# Designing an antibody Fv against dynein light chain roadblock

The target is dynein light chain roadblock from Diacronema lutheri.

Target sequence: MSTEIEETVKRLTSFKGVKGLFVINQDGIPIRYTFEPELVTHYAALVHQLVNQTRAIVRELDSTDDLVTLRVRSKNHELIIAPEKEYCMCVVHIPDVTHD

Starting antibody Fv: VH: EVQLVQSGAEVKKPGESLKISCKGSGYTSTNYFIGWVRQMPGKGLEWMGFIYLKIGLTNYAPSFQGQVTISADKSISTAYLQWSSLKASDTAMYYCARHDFSDENSPMDSWGQGTLVTVSS VL: DIQMTQSPSSLSASVGDRVTITCRASQSISSWLAWYQQKPGKAPKLLIYAASKLQSGVPSRFSGSGSGTDFTLTISSLQPEDFATYYCQQSDALPFTFGQGTKVEIK

The predicted pose of the binder on its target:
């Protein structure tokens, strides 16, 4: 079980453009991460709130629906958020859309 | 009981576009990687890259970077391999396979039946 | 990229023979090595993973050994259904890479 998550984390962190990632539990507590503890705690709290609010919006619009993936593209990077039943994975990614 | 079913054989001309599919069944999670493997006629296996279905991120082998696009539709457990402009040298069998991240390895433990792509001038 | 070199590229053998195929990595891959069997017109089939672990449903005459850079697939007593091409693949570092293949033919 934890080995599958560990291997997934290993492979994703070797992808080009992936700055880091973290996994939070149902309470928003980081249980696996590649960032410094202080930084990941800040990310986790914000992502947990965002996911809860976004899930509520999706269900308000259609009560039979559920949030599958949330992508937040900002000027400098992208947060790719994949909520699951018991945990949520967030990848911090710099898209290779442009250079040069 | 995991099954990967690929789209049917294709006959194309150089310059045409193509998108082939790999649909998974027998599991309900998107928490796995789908890889693509090329086998040119009479040749060995070449790993092209893979995609993590849950989040849609890809990694390509260097020789295939920029040559193909790997994508997915996670809502239907399907991965795709796509060419914007086919060449005769793209003639090959293309397999998809699941990378199983067990305790100790990432073996390709479930394979699709293959999609033969023929590009003739 | 990690190069995987198989030897021999082909071999002929009789039913009942002990067959040994080797695979060499250009750098240490620990034990992150898998072996596949492919018959003509068919998709590859996983035989061995983690260098030495037998995949479910694969006959016990198949075995794998090695770590680091040198790996071996052994078929203890070749059967008629074992005439196929065998590939090794490393999964230690991206891009994952296959060996060139070893064709096992009936003598």
């Amino acid at each position: 079980m934890s080995t599958e998550i560990e291997e997934t984390v290993k492979r994703l962190t070797s992808f080009k453009g992936v700055k880091g990632l973290f996994v939070i539990n149902q309470d928003g507590i980081p249980i696996r991460y590649t960032f410094e503890p202080e930084l990941v705690t800040h990310y986790a709290a914000l992502v947990h709130q965002l996911v809860n609010q976004t899930r509520a919006i999706v269900r308000e619009l259609d009560s039979t629906d559920d949030l599958v993936t949330l992508r937040v593209r900002s000027k400098n990077h992208e947060l790719i958020i994949a909520p699951e039943k018991e945990y949520c994975m967030c990848v911090v990614h710099i898209p290779d859309v442009t250079h040069d | 009981e995991v099954q990967l079913v690929q789209s049917g054989a294709e006959v194309k001309k150089p310059g045409e576009s193509l998108k082939i599919s790999c649909k998974g069944s027998g599991y309900t999670s998107t928490n796995y990687f789908i890889g693509w493997v090329r086998q040119m006629p009479g040749k060995g296996l070449e790993w092209m890259g893979f995609i993590y279905l849950k989040i849609g991120l890809t990694n390509y082998a260097p020789s295939f970077q920029g040559q193909v696009t790997i994508s997915a539709d996670k809502s239907i457990s399907t991965a795709y391999l796509q060419w914007s402009s086919l060449k005769a040298s793209d003639t090959a069998m293309y397999y998809c396979a699941r990378h199983d991240f067990s305790d100790e390895n990432s073996p390709m433990d479930s394979w699709g039946q293959g999609t033969l792509v023929t590009v003739s001038s | 990229d990690i190069q995987m070199t198989q030897s021999p590229s082909s071999l002929s053998a009789s039913v009942g023979d002990r067959v040994t195929i080797t695979c060499r990595a250009s750098q240490s891959i620990s034990s992150w090595l898998a072996w596949y069997q492919q018959k003509p017109g068919k998709a590859p089939k996983l035989l061995i993973y983690a260098a030495s672990k037998l995949q479910s449903g694969v006959p016990s005459r198949f075995s794998g050994s090695g770590s680091g850079t040198d790996f071996t697939l052994t078929i203890s007593s070749l059967q008629p259904e074992d005439f196929a091409t065998y590939y090794c693949q490393q999964s230690d570092a991206l891009p994952f890479t296959f060996g060139q293949g070893t064709k096992v033919e009936i003598k």

All structures and binding outcomes here are computed predictions, with no measurements behind them.

1. What happens with N to F at position 31, in CDR-H1? This candidate ranks about the same as the starting design, which remains the baseline. H:N31 has no lasting contact, whereas H:F31 lies against the target's E4, I5, T8 and Y87. (H: and L: mark the antibody's heavy and light chains, each numbered sequentially; unprefixed residues are the target's.) Hydrogen bonds form from H:S29 to E4 and from H:T30 to E84, but H:K54 loses its bond to Y87 and H:I55 leaves L12. The gains and losses may cancel.

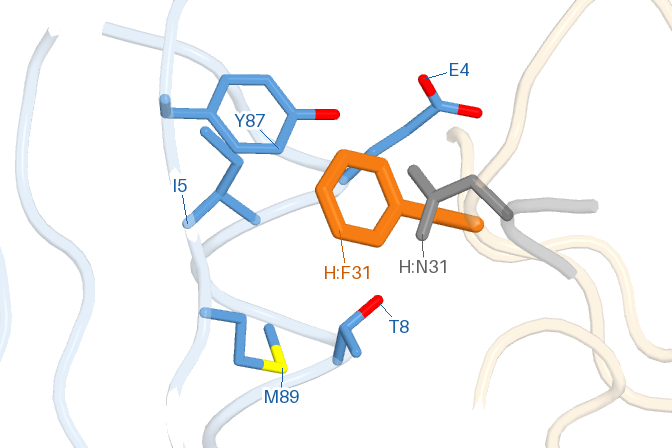
N to F at heavy position 31 near E4, I5, T8, Y87 and M89, with the old side chain gray, the new one orange and target residues blue. Here and below, any dashes link polar atoms that lie close in one sampled model; the text goes by what most predictions agree on, which may be fewer bonds.

2. How does F to P at position 96, in CDR-L3, fare? It ranks worse. L:F96 rests against R11, and an aromatic ring suits both the long stem and the charged tip of an arginine. Proline has no such face and constrains the backbone, either of which could matter. The candidate cannot be placed reliably on the target, so its new contacts are unknown.

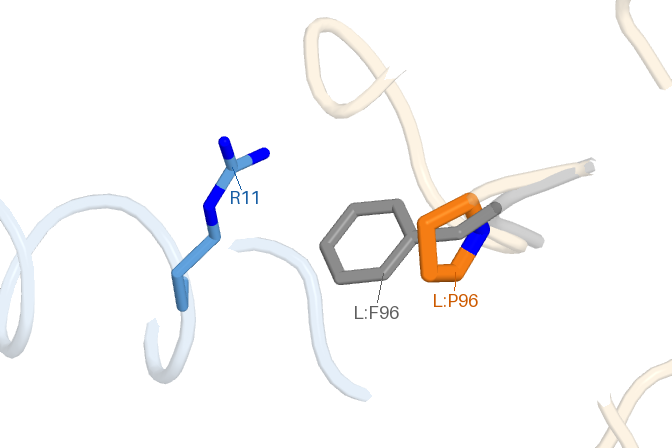
F to P at light position 96 beside R11, with the candidate overlaid on the earlier pose.

3. What about E to S at position 104, in CDR-H3? The ranking is essentially unchanged, and the baseline stays. H:E104 makes no consistent contact, and H:S104 only grazes T3 and E7. Removing a negative charge near the acidic E7 is chemically reasonable, but it brings no clear benefit here.

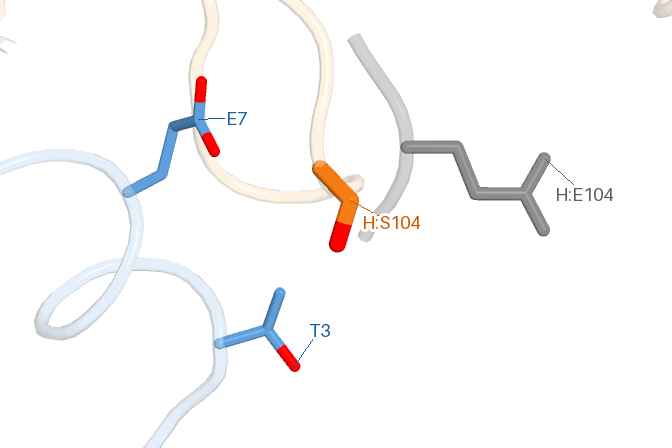
E to S at heavy position 104, near T3 and E7.

4. What comes of three heavy-chain mutations together: F to M at position 33, I to Q at position 55 and D to E at position 103? The candidate ranks worse, and its binding mode is uncertain. In the baseline, H:F33 in CDR-H1 covers T8, L12 and F15. H:I55 in CDR-H2 nestles against L12, I80 and V91, with a backbone hydrogen bond to R71, while H:D103 in CDR-H3 merely brushes T3. Losing a ring and putting a polar amide on a hydrophobic patch are both plausible costs, but their effects cannot be separated.

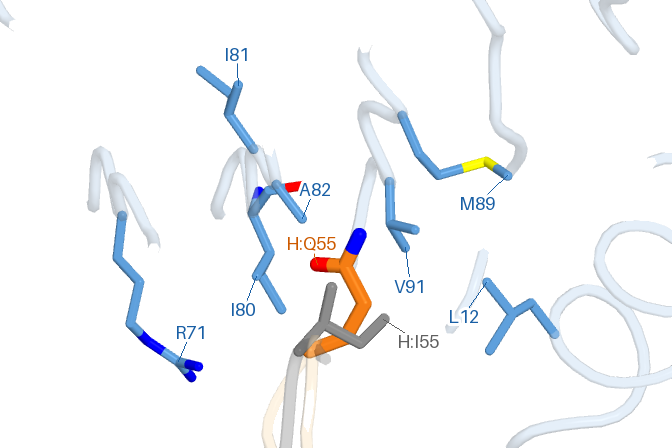
I to Q at heavy position 55, with L12, R71, I80 and V91 among the surrounding residues.

5. How does the design respond to F to R at position 50, in CDR-H2? It ranks worse than the baseline. H:F50 meets F15, pairing one aromatic side chain with another. Arginine would bring a positive charge to this nonpolar contact, not far from the positive R11. That explanation is an inference, since no dependable pose emerges.

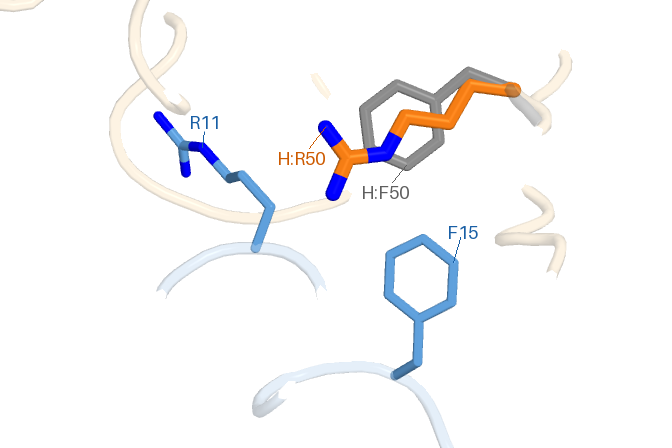
R in place of F at heavy position 50, overlaid on the earlier pose near R11 and F15.

6. What is the effect of D to K at position 92, in CDR-L3? The result is a worse ranking and an unresolved pose. L:D92 hydrogen-bonds to R11 through its backbone, which lysine could in principle do too. The charge reversal is therefore a likelier cause, as it places a positive side chain beside the target's arginine.

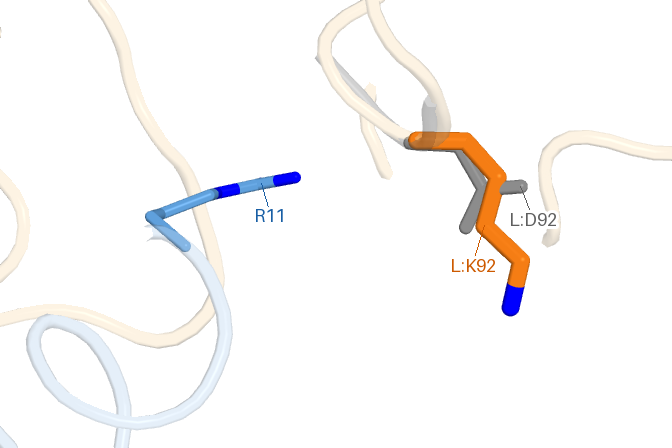
D to K at light position 92 next to R11, with the candidate superimposed on the earlier pose.

7. Where does F to W at position 101, in CDR-H3, leave the design? It ranks worse. H:F101 sits against R11, and although tryptophan is also aromatic, this candidate has no trustworthy placement. The larger ring system may not fit beside the target's helix.

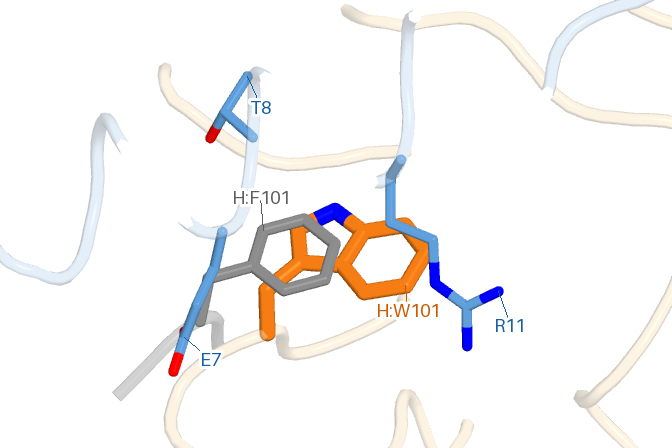
F to W at heavy position 101, beside E7, T8 and R11.

8. And N to D at position 31, in CDR-H1? This one ranks worse, with no reliable pose. H:N31 has no stable contact to lose, so the added charge is the natural suspect. The loop lies near E4 and E84, which could repel aspartate while tolerating neutral asparagine or phenylalanine.

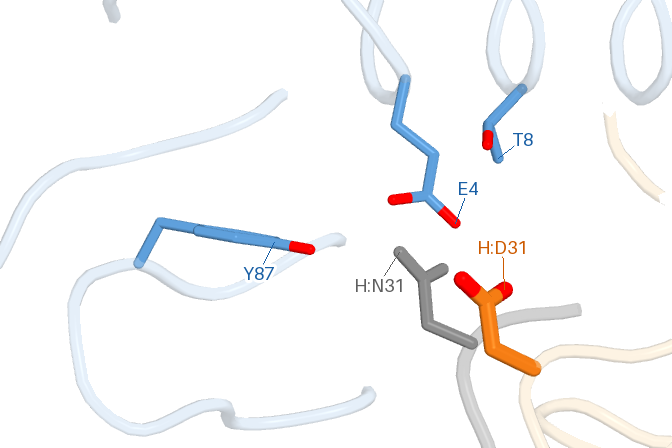
N to D at heavy position 31, with E4, T8 and Y87.

9. What does F to K at position 50, in CDR-H2, do? The candidate ranks worse, and the prediction cannot settle on a binding mode. As with arginine, a flexible, positive side chain replaces the ring that H:F50 presents to F15. Both results suggest that this spot prefers phenylalanine to a cation.

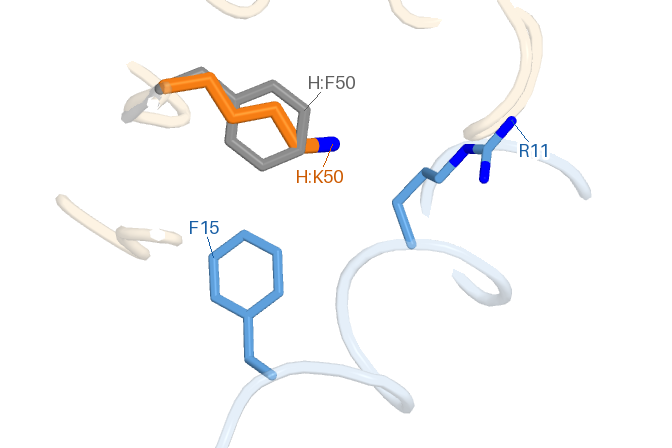
K in place of F at heavy position 50, overlaid on the earlier pose beside R11 and F15.

10. How does F to E at position 33, in CDR-H1, turn out? It too ranks worse, leaving the pose in doubt. H:F33 spans T8, L12 and F15, a largely nonpolar surface. Glutamate would cover it poorly and be costly to bury, even with R11 nearby. Methionine, in candidate 4, also lacks the ring, though it was not tested alone.

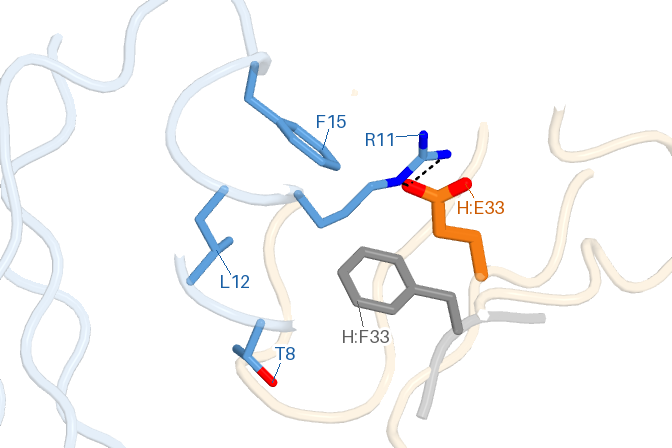
F to E at heavy position 33, facing T8, R11, L12 and F15.

11. What follows from K to A at position 54, in CDR-H2? The candidate ranks better and becomes the baseline. H:K54 lies along A82 and E84, forming a salt bridge with E84 and a hydrogen bond to Y87, whereas H:A54 only skims T69, A82 and E84. Its neighbors take over: H:T30 hydrogen-bonds to E84, and H:N31 rests on Y87 and hydrogen-bonds to it, although H:I55 loses L12. Removing the long lysine may let CDR-H1 settle closer. A salt bridge is not always worth the room it takes.

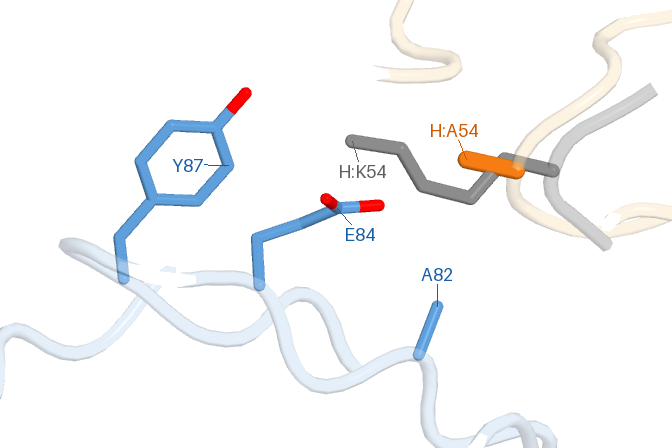
K to A at heavy position 54, near A82, E84 and Y87.

12. What if the heavy chain takes F to L at position 50, Y to I at position 52 and F to Y at position 101? The combination ranks far worse. In the baseline, H:F50 meets F15, its CDR-H2 neighbor H:Y52 covers T8, L12 and M89, and H:F101 lies against E7 and R11. With no credible pose for the candidate, no single mutation can be blamed. Two rings become aliphatic and the third gains a hydroxyl, so hydrophobicity alone may not be enough to preserve the fit.

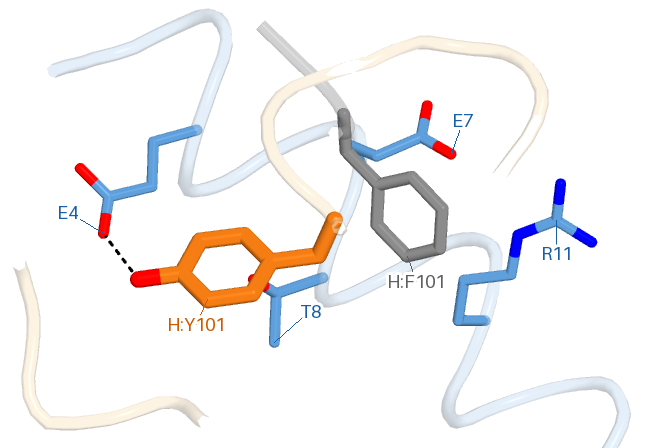
F to Y at heavy position 101, with E4, E7, T8 and R11.

13. How do N to F at position 31, I to L at position 55 and D to S at position 103 work together in the heavy chain? They rank level with the baseline and are not kept. H:F31 trades asparagine's E84 contact and Y87 hydrogen bond for packing against E4, Y87 and M89. H:L55 keeps the backbone bond to R71 and contacts with I80, A82 and V91, but loses M89. H:S103, like the aspartate, hardly reaches T3. Elsewhere, H:F101 gains a backbone bond with E4 and L:W32 meets E7, while H:Y52 leaves M89 and H:K74 loses a salt bridge to E84. These exchanges seem to balance.

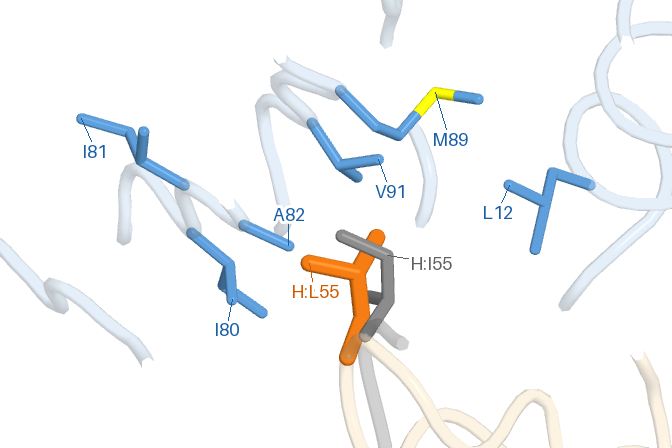
I to L at heavy position 55, among residues including I80, A82, M89 and V91.

14. What results from N to F at position 31, Y to F at position 52 and E to S at position 104, all in the heavy chain? This candidate ranks better, and all three mutations enter the baseline. H:F31 lies against E84 and M89, giving up asparagine's contact with Y87. H:F52 keeps tyrosine's contacts with T8, L12 and M89, a surface that plausibly suits a ring without a hydroxyl. H:S104 hydrogen-bonds to E7, where glutamate had no regular partner. The mutations at 31 and 104 were each neutral on the starting design, but the baseline has since changed, so position 52 cannot take sole credit.

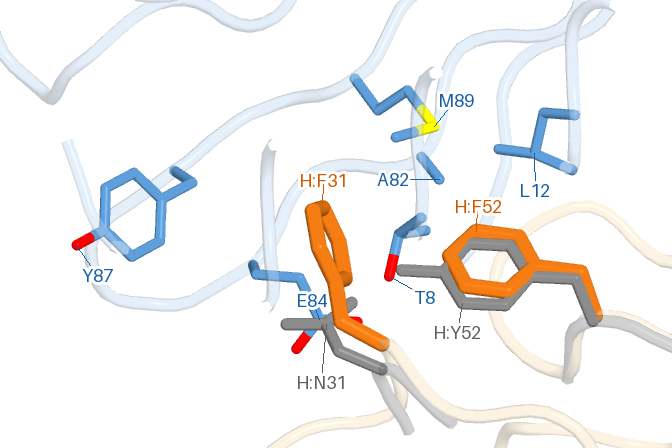
N to F at heavy position 31 and Y to F at heavy position 52, near T8, L12, E84, Y87 and M89.

15. What does D to S at position 103, in CDR-H3, do on its own? The ranking hardly moves, and the baseline is retained. H:D103 has only a glancing contact with T3, and H:S103 has none that persists. This position appears to contribute little with either residue.

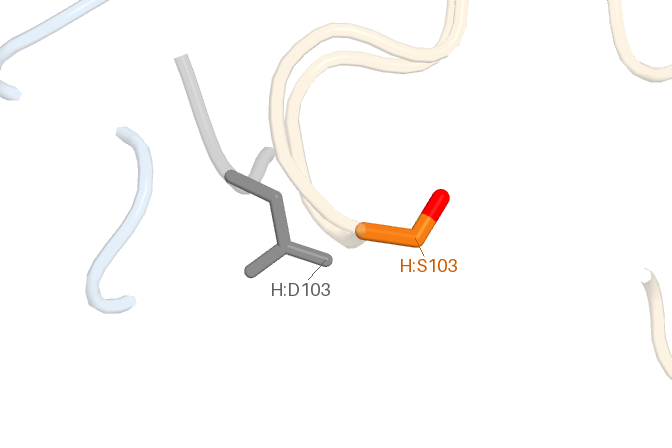
D to S at heavy position 103, with the earlier binder overlaid on the new pose and no target residue close enough to draw.

16. How does the heavy chain take S to F at position 29, F to H at position 52 and T to S at position 58? The candidate ranks far worse. H:F29 in CDR-H1 loses serine's faint contact with E84. H:H52 keeps L12 but loses T8 and M89, while position 58 in CDR-H2 still only brushes F15. H:F31 shifts from E84 to I5, H:T30 leans on E84, and H:K74 bonds to the backbone of P83. The smaller, more polar ring at 52 is a plausible cause, though the bulk added at 29 could also disturb its loop.

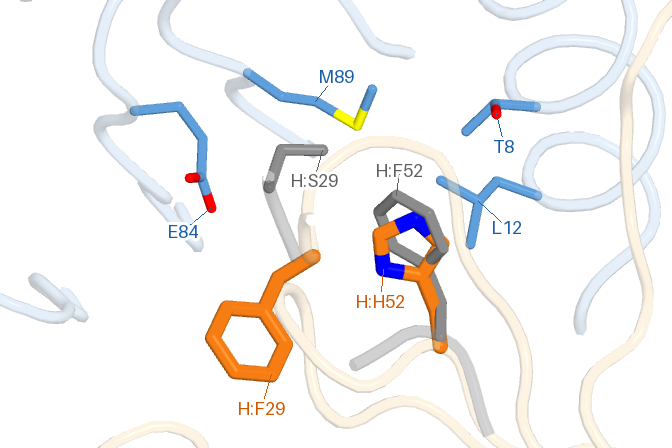
F to H at heavy position 52 and S to F at heavy position 29, with T8, L12, E84 and M89.

17. What about T to S at position 30, F to G at position 31 and N to D at position 59, in the heavy chain? Together they rank far worse. H:S30 keeps a hydrogen bond to E84 but loses the one made through the backbone. H:G31 gives up the packing against E84 and M89 and scarcely reaches E4. In CDR-H2, H:N59 rests on F15, whereas H:D59 only grazes S14, F15 and K16. H:F52 also loses M89, and H:S75 loses V68. Thinner packing, a looser loop and a charge beside F15 could all contribute.

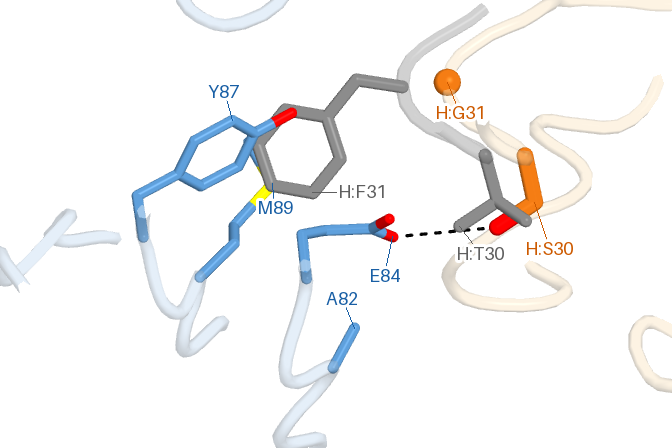
F to G at heavy position 31 and T to S at heavy position 30, near A82, E84, Y87 and M89.

18. What comes of T to A at position 58, in CDR-H2? It ranks better and becomes the baseline. Both H:T58 and H:A58 make only marginal contact with F15, so the contacts do not explain the gain.

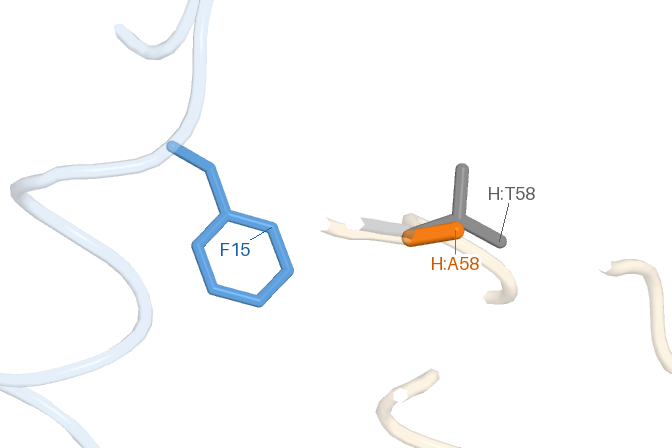
T to A at heavy position 58, near F15.

Candidate 18 is the best design overall, ranking far better than the start, with a confidently predicted interface. It carries five heavy-chain mutations: N to F at position 31, Y to F at position 52, K to A at position 54, T to A at position 58 and E to S at position 104.

Final sequence: VH: EVQLVQSGAEVKKPGESLKISCKGSGYTSTFYFIGWVRQMPGKGLEWMGFIFLAIGLANYAPSFQGQVTISADKSISTAYLQWSSLKASDTAMYYCARHDFSDSNSPMDSWGQGTLVTVSS VL: DIQMTQSPSSLSASVGDRVTITCRASQSISSWLAWYQQKPGKAPKLLIYAASKLQSGVPSRFSGSGSGTDFTLTISSLQPEDFATYYCQQSDALPFTFGQGTKVEIK

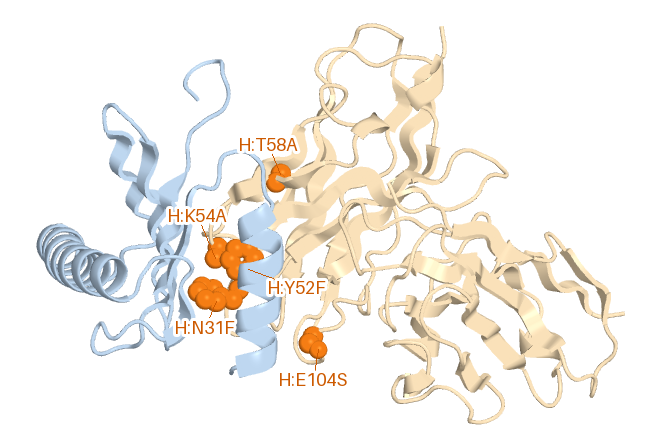
The final complex, with the target pale blue, the binder pale orange and side chains that differ from the start shown as orange spheres.

For this target, the predictions favor aromatic cover over T8, L12, F15 and M89, supplied by H:F33, H:F50 and H:F52, with H:F31 extending it to E84 and Y87. The strand surface around I80 and V91 takes aliphatic side chains. H:I55 sits there and bonds to R71 through its backbone, while H:L57 bridges I80, H93 and F15. R11 is held by the ring of L:F96 and the backbones of L:S91 and L:D92. Phenylalanine is also preferred to tryptophan at H:101, although it has no steady contact in the final model.

Around these, the predictions favor small or neutral residues: alanine at H:54 and H:58, and, on less direct evidence, threonine at H:30 facing E84, asparagine at H:59 against F15 and serine at H:104 beside E7. The framework also takes part, with H:K74 forming a salt bridge to E84 and joining H:S75 against V68. The changes to avoid are charges in place of the rings at H:33 and H:50, an acid at H:31, lysine at L:92 and proline at L:96.